Biochemist: What is the target?

Structural biologist: A Microbacterium protein-tyrosine-phosphatase, or possibly one domain of it.

Biochemist: Here is the target sequence: MLVSISKVIVVCTGNICRSPMGEVVLRERLAEGEIDADVVSSGISSEELGNPIDPRAAEALAARGYEVPRRTARWVGDTDDVSGDLILAMTRQHRDALIRRGADPARTRLWMEFVPGADDADVSDPWFGDRDGFEETLDLIEAAAPQIVDTIRASRT

And the starting minibinder: SEEEEEEEEERREMAEESKGLTYEEFLRAKIRFIELQLRRLRREYRRAGGGDEAERARILRDMEIFQRRLARTEELLREEIERQRRQ

Predicted complex (target, then binder):
Amino acid sequence: MLVSISKVIVVCTGNICRSPMGEVVLRERLAEGEIDADVVSSGISSEELGNPIDPRAAEALAARGYEVPRRTARWVGDTDDVSGDLILAMTRQHRDALIRRGADPARTRLWMEFVPGADDADVSDPWFGDRDGFEETLDLIEAAAPQIVDTIRASRT
Amino acid sequence: SEEEEEEEEERREMAEESKGLTYEEFLRAKIRFIELQLRRLRREYRRAGGGDEAERARILRDMEIFQRRLARTEELLREEIERQRRQ
Repeated sequence: MLVSISKVIVVCTGNICRSPMGEVVLRERLAEGEIDADVVSSGISSEELGNPIDPRAAEALAARGYEVPRRTARWVGDTDDVSGDLILAMTRQHRDALIRRGADPARTRLWMEFVPGADDADVSDPWFGDRDGFEETLDLIEAAAPQIVDTIRASRT
Repeated sequence: SEEEEEEEEERREMAEESKGLTYEEFLRAKIRFIELQLRRLRREYRRAGGGDEAERARILRDMEIFQRRLARTEELLREEIERQRRQ
């Protein structure tokens, strides 16, 4: 590994469901591992810009013991949101859009790449679903976290 | 009720249809979903009546959030349609 990972950017469409959950989970796991890396999240679309995390996502996180931050949705139209050391896209469509906006293809990877044994390449959008959809999404997010943390740790040694 | 059953089926159909949408199609689906939620919330508000002030306040806050999302999503849809016409 030739690149040390100090800044991680998690990306989905609106930055109110999938990517904030990924940000919260990954930040907690990095803190538990005493790894000093920054995690932020952003959206490919400005549709939710300035809005809080979706209440359904916040409830799912809180029920599992995560501290849910007071934060508002961001949009990758800001310069810094495509320049992370590791960019984690929730779907292939997000990855492709990031690359079209100038993200480094070598540093832009799919969240599902880090889920052991997964057949799907995409974390599906829970927006149209119910509470079970958010629980399923959070399961996938948590499933990937150990391998993401290991990747970040290895980049620093 | 029959209306609630129809709304649940429509929501289920939207969840199934959400895979593979273009951005325009996604925005249109989101508008329909938000309108469905606003209809549900207005019905819940009427059912709560004056007897549960905390519940009514919560419903009003949720309605305001969805109304703002609707307006923003409609704006983005107009922009997306215009972008396609320039291509």

Where is the site?

Structural biologist: Mostly on target loops, around Ile16, Ile44 to Asp54 and Trp127, with helical Pro55 and Arg56 alongside. Every structure and binding effect here is computed, not measured.

Biochemist: What do p.Phe33Tyr and p.Arg69Phe do, in binder helices 2 and 3?

Structural biologist: The start has no reliable pose, so the old contacts are unknown. Predicted affinity increases greatly, making this design the reference. Phe69 nestles among target Ile16, Asn51, Asp54, Pro55 and Trp127, plausibly as an anchor. Tyr33 lies against target Trp127 and Phe128, hydrogen-bonding to Arg56 and the Gly129 backbone. Either mutation could be responsible.

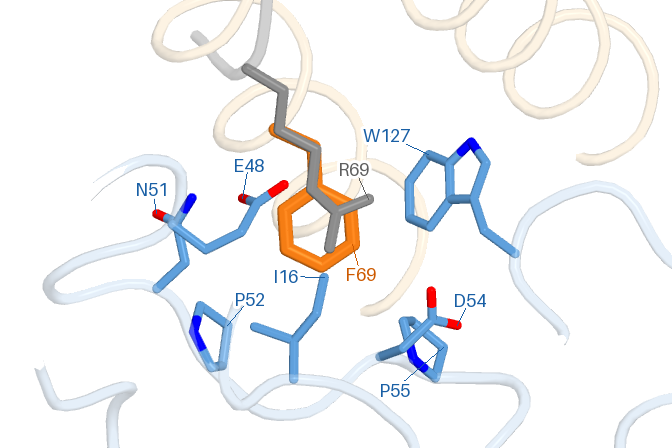
p.Arg69Phe, old side chain gray and new orange, with target residues including Ile16, Pro55 and Trp127 in blue. These views use one predicted model apiece and draw its polar contacts as dashes; a bond that most other predictions lack is treated as absent in the text.

Biochemist: And p.Phe26Tyr with p.Phe69Leu?

Structural biologist: Phe26, in helix 2, rests on target Phe128, while Phe69 fills its pocket. This is expected to be a weaker binder. The pose shifts: Tyr26 hydrogen-bonds to target Glu47, and Leu69 sits against Glu47 and Glu48. Leucine may be too small for the pocket.

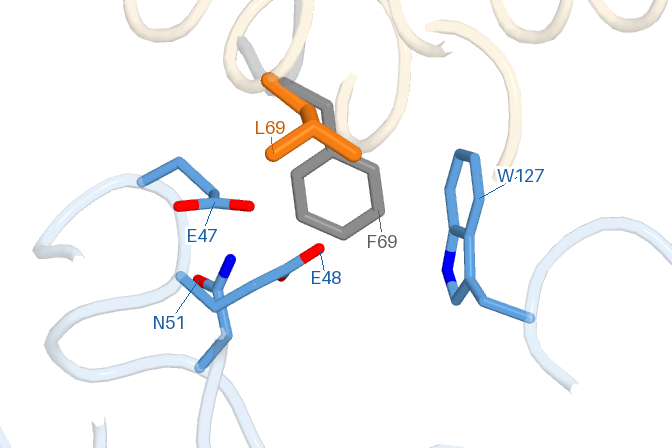
p.Phe69Leu near target Glu47, Glu48 and Trp127, old binder overlaid on the new pose.

Biochemist: What about p.Tyr23Lys with p.Phe69His?

Structural biologist: Tyr23, in helix 2, grazes target Glu47; Phe69 contacts Ile16, Pro55 and Trp127. The design is far less likely to bind, by the model. No dependable pose emerges. Histidine may be too polar here, though lysine could contribute.

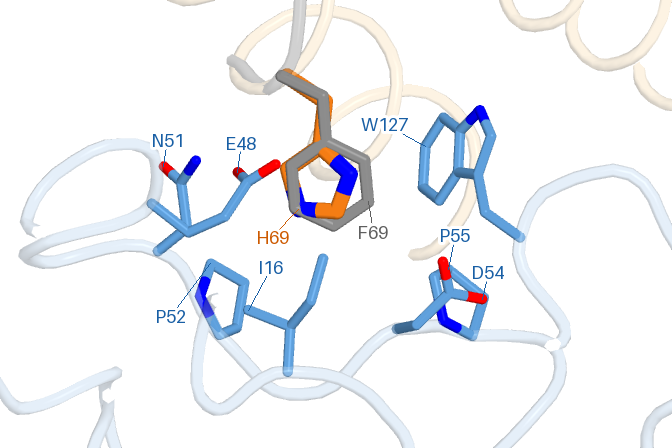
p.Phe69His with target Ile16, Pro55 and Trp127.

Biochemist: Next, p.Met14Val with p.Tyr33Phe?

Structural biologist: Met14, in helix 1, has no stable contact; Tyr33 hydrogen-bonds to target Arg56 and Gly129. Predicted affinity increases, and this becomes the reference. In a shifted pose, Val14 brushes target Thr13, Ser45 and Glu47, while Phe33 meets Arg56, Trp127 and Phe128. Binder Glu9 and Glu10 gain target Arg100 and Ser46, respectively. The hydroxyl seems dispensable, pointing to Phe69 for the earlier gain.

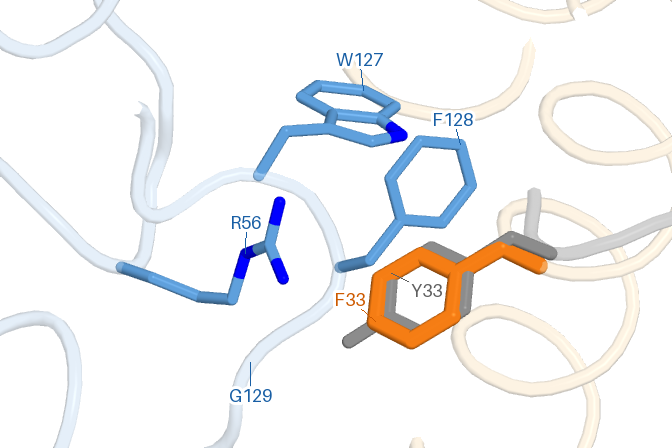
p.Tyr33Phe with target Arg56, Trp127 and Phe128.

Biochemist: How do p.Glu6Arg and p.Glu9Asp fare?

Structural biologist: In helix 1, Glu6 skims target Trp75 and Arg101, and Glu9 pairs with Arg100. Predicted affinity is essentially unchanged, so the reference stays. Arg6 reaches target Ser46 and Trp75, and Asp9 pairs with Arg101, perhaps offsetting contacts that binder Glu10 loses.

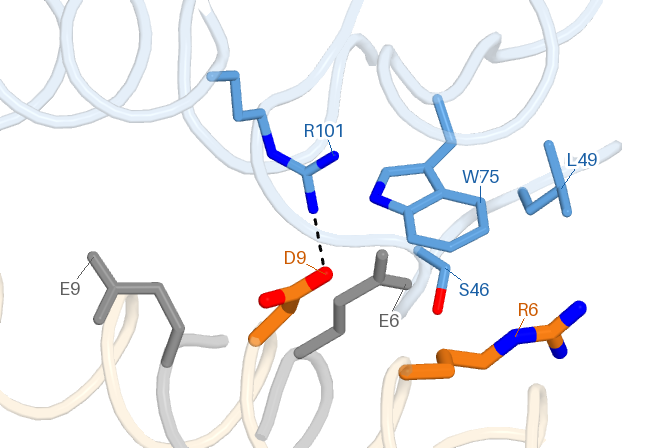
p.Glu6Arg and p.Glu9Asp near target Ser46, Trp75 and Arg101, old binder overlaid on the new pose.

Biochemist: And p.Glu16Arg with p.Ile65Arg?

Structural biologist: Glu16, in helix 1, touches target Gln93; Ile65, in helix 3, covers Pro52 and Pro55. The design is predicted to bind much more weakly. Arg16 approaches target Arg100, suggesting repulsion. Arg65 still meets both prolines but brings charge to a nonpolar surface, and binder Phe66 loses target Arg56.

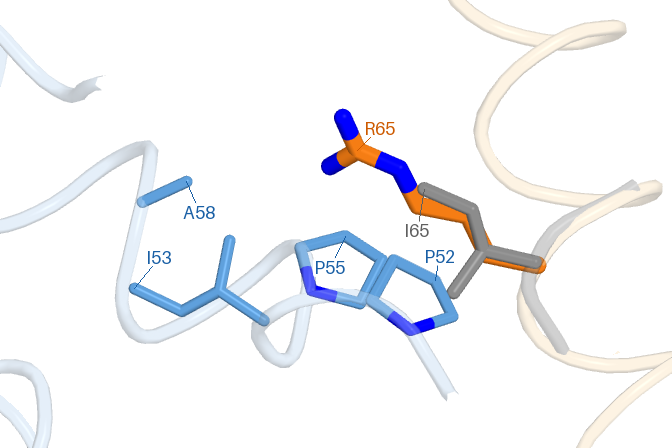
p.Ile65Arg with target Pro52 and Pro55.

Biochemist: What of p.Val14Ile with p.Glu17Asp?

Structural biologist: Val14 has only light contacts. Glu17, also in helix 1, hydrogen-bonds to target Thr13 and His94 and pairs with Arg18, though near acidic Asp125. Expected binding stays about level. Ile14 reaches target Phe128 while Asp17 disengages, so gains and losses may cancel.

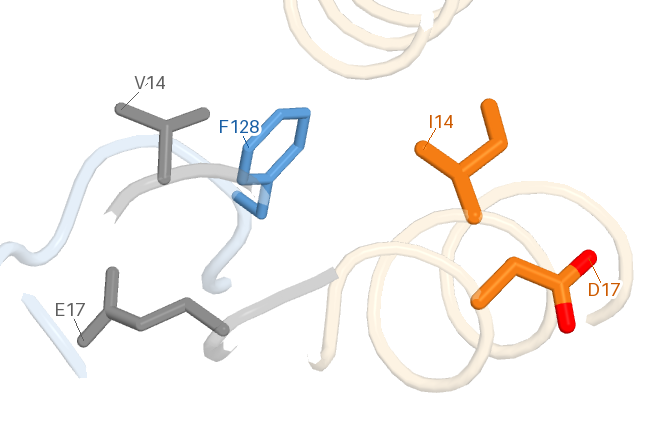
p.Glu17Asp and p.Val14Ile with target Phe128, old binder overlaid on the new pose.

Biochemist: Then p.Glu6Gln with p.Phe69Arg?

Structural biologist: Glu6 lightly touches target Trp75 and Arg101; Phe69 occupies its pocket. Predicted affinity decreases sharply. Gln6 still grazes Trp75. Arg69 forms salt bridges with target Glu48 and Asp54 but leaves Ile16 and Pro55, so charge pairing apparently cannot replace the ring.

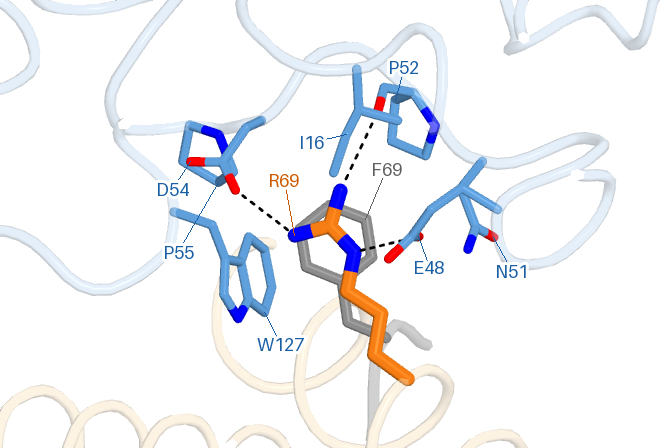
p.Phe69Arg with target Ile16, Glu48, Asp54 and Pro55.

Biochemist: How about p.Glu6Arg with p.Arg72Glu?

Structural biologist: Glu6 is peripheral, whereas Arg72, in helix 3, hydrogen-bonds to the target backbone at Ser46 and Glu47. A much weaker binder is expected. Arg6 makes no lasting contact; Glu72 hydrogen-bonds to target Asn51 but sits near acidic Glu48. Since Arg6 is tolerated alongside Asp9, Glu72 is the likelier cause.

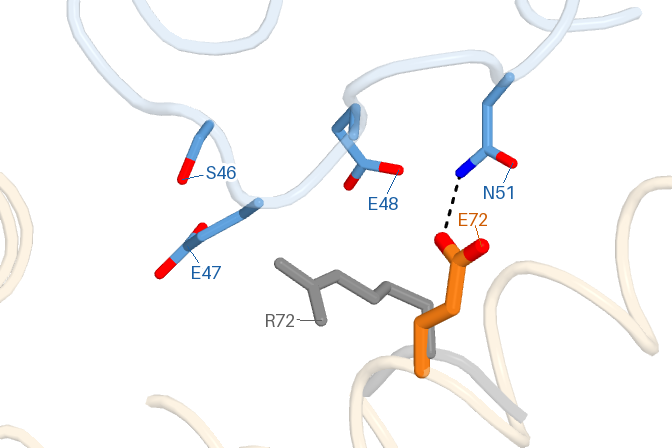
p.Arg72Glu with target Ser46, Glu47, Glu48 and Asn51.

Biochemist: And p.Phe26Lys with p.Phe69Arg?

Structural biologist: Phe26 leans on target Phe128, and Phe69 on the pocket around Pro55. By the model, binding is far less likely. Lys26 hardly reaches Phe128, and Arg69, despite its salt bridges, nears positively charged target Arg56. Losing either ring could matter.

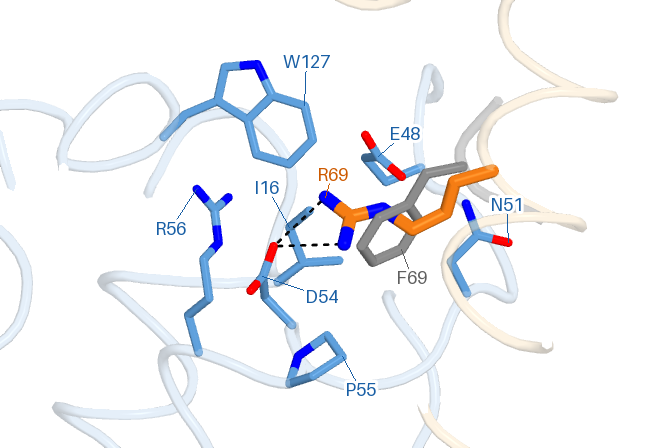
p.Phe69Arg with target Glu48, Asp54 and Arg56.

Biochemist: What happens with p.Phe26Tyr and p.Asp62Tyr?

Structural biologist: Phe26 contacts target Phe128; Asp62, in helix 3, contacts Pro55. Predicted affinity hardly moves. Both tyrosines keep those partners and add hydrogen bonds, Tyr26 to target Glu47 and Tyr62 to Glu59 and the Pro55 backbone. That tolerance suggests Leu69 causes the earlier loss involving Tyr26.

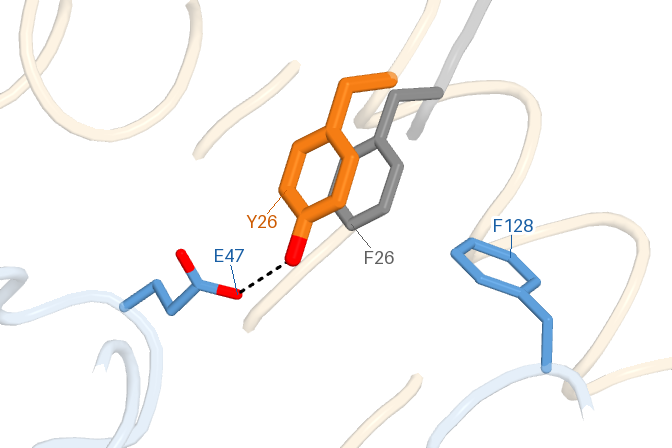
p.Phe26Tyr with target Glu47 and Phe128.

Biochemist: And p.Glu17Ala with p.Phe69Arg?

Structural biologist: Glu17 bonds with target Thr13, Arg18 and His94; Phe69 sits in its pocket. The design is predicted to bind far more weakly. The model cannot place it reliably, so contacts offer no explanation, though Arg69 recurs in poor designs.

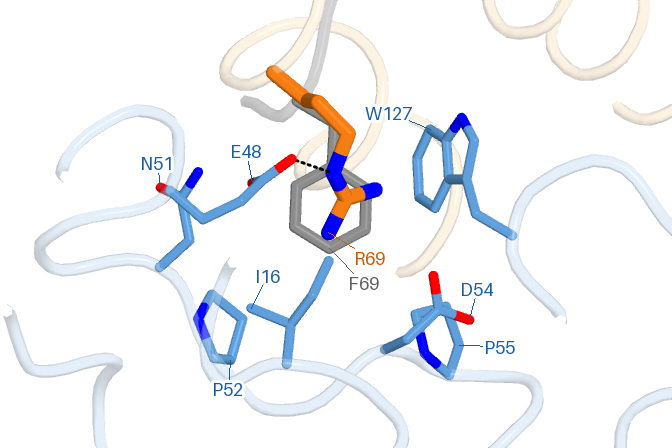
p.Phe69Arg with target Ile16, Asp54 and Trp127.

Biochemist: What about p.Ile65Phe with p.Leu76Lys?

Structural biologist: In helix 3, Ile65 meets target Pro52 and Pro55, and Leu76 meets Glu47. There is a large decrease in predicted affinity. Both replacements keep the same partners, so the contacts leave this unexplained.

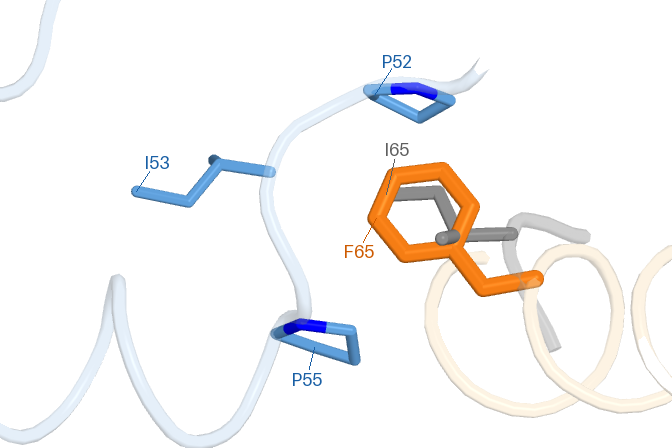
p.Ile65Phe with target Pro52, Ile53 and Pro55.

Biochemist: And p.Glu13Thr with p.Glu16Ser, in helix 1?

Structural biologist: Glu13 touches target Ile44, Gln93 and Ala97 and pairs with Arg100; Glu16 touches Gln93. The design is expected to bind about as well. Thr13 keeps only Ile44 and Ser16 brushes Gln93, so the lost contacts seem to matter little.

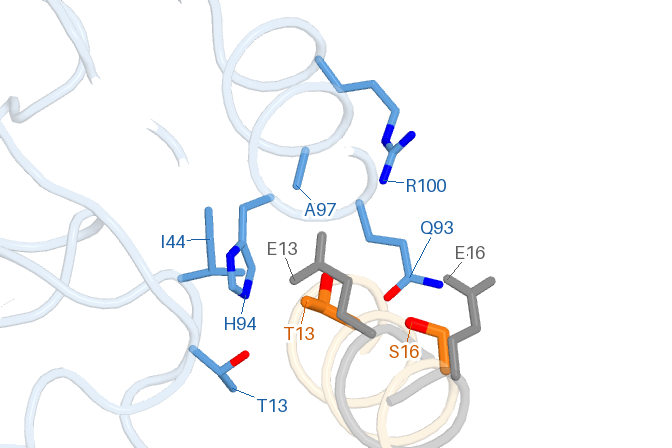
p.Glu13Thr and p.Glu16Ser with target Ile44, Gln93 and Arg100.

Biochemist: How do p.Glu13Asp and p.Glu17Arg compare?

Structural biologist: These glutamates pair with target Arg100 and Arg18, respectively. Predicted affinity again holds steady. Asp13 loses contact and Arg17 just reaches target Gln93, while binder Glu7 picks up target Ser46 and Trp75. Helix 1 seems able to swap partners.

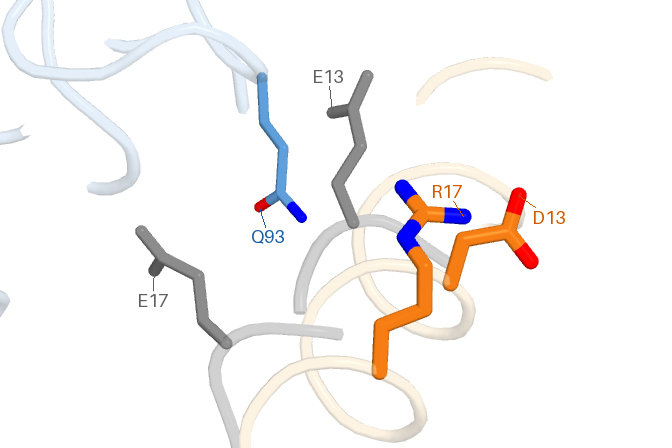
p.Glu17Arg and p.Glu13Asp with target Gln93, old binder overlaid on the new pose.

Biochemist: Then p.Phe26Arg with p.Phe69Arg?

Structural biologist: The rings contact target Phe128 and the Pro55 pocket, respectively. This is expected to be a far weaker binder. Arg26 pairs with target Glu47, and Arg69 with Glu48 and Asp54, near Arg56. Salt bridges again seem a poor trade for aromatic packing.

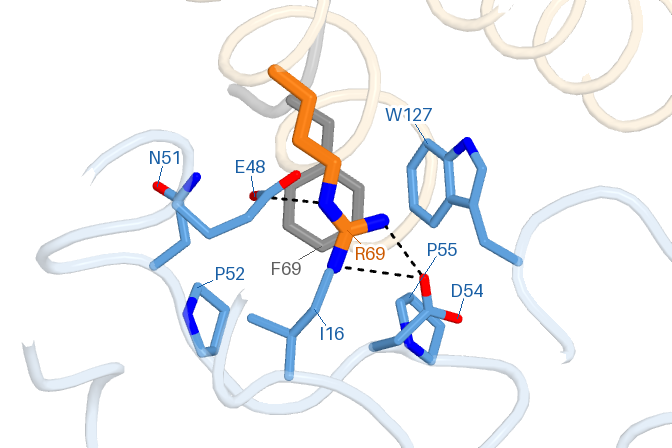
p.Phe69Arg with target Glu48, Asp54 and Trp127.

Biochemist: And p.Lys19His with p.Arg68Gln?

Structural biologist: Lys19, in helix 1, has no persistent contact; Arg68, in helix 3, hydrogen-bonds to the target Gly50 backbone. The design is predicted to bind more tightly and becomes the reference. His19 grazes target Asp125 and Phe128, Gln68 lies against Pro52, and binder Glu7 gains target Ser46 and Trp75. Added packing may help, but neither mutation can be credited alone.

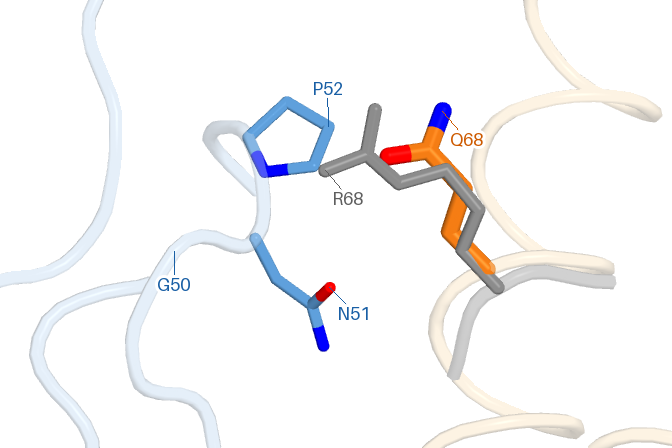
p.Arg68Gln with target Gly50, Asn51 and Pro52.

Biochemist: Which design is best overall?

Structural biologist: That one, carrying p.Met14Val, p.Lys19His, p.Arg68Gln and p.Arg69Phe, with Phe33 restored. Its interface is confidently modelled, and its predicted affinity far exceeds the start's.

Its sequence is: SEEEEEEEEERREVAEESHGLTYEEFLRAKIRFIELQLRRLRREYRRAGGGDEAERARILRDMEIFQQFLARTEELLREEIERQRRQ

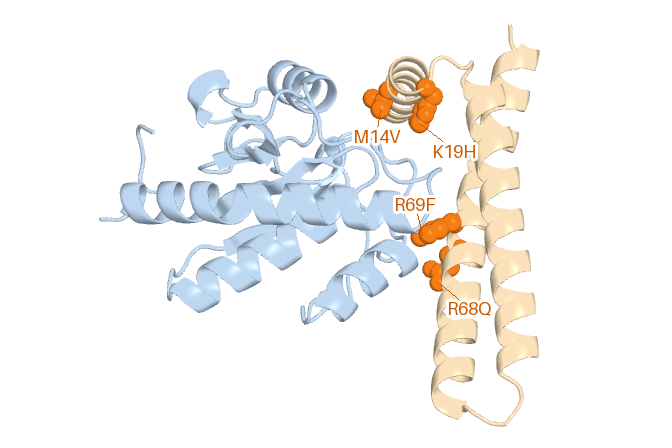
The final complex, target pale blue and binder pale orange, with side chains differing from the start as orange spheres.

Biochemist: So what does this target want from a binder?

Structural biologist: The predictions favor a core built on helices 2 and 3. Foremost is binder Phe69, against target Ile16, Pro55 and Trp127; every design with leucine, histidine or arginine there fares worse, though always alongside another difference. Aromatic rings at binder positions 26 and 33 suit target Phe128 and Trp127. Binder Ile65 and Gln68 cover the target's Pro52 region, while binder Arg72 and Leu76 engage the loop around target Glu47. Helix 1 tolerates more variation.

The predictions argue against trading those rings for salt bridges, or placing like charges together, as with binder Glu72 near target Glu48 or binder Arg16 near target Arg100. More tentatively, they favor avoiding arginine or phenylalanine at binder position 65.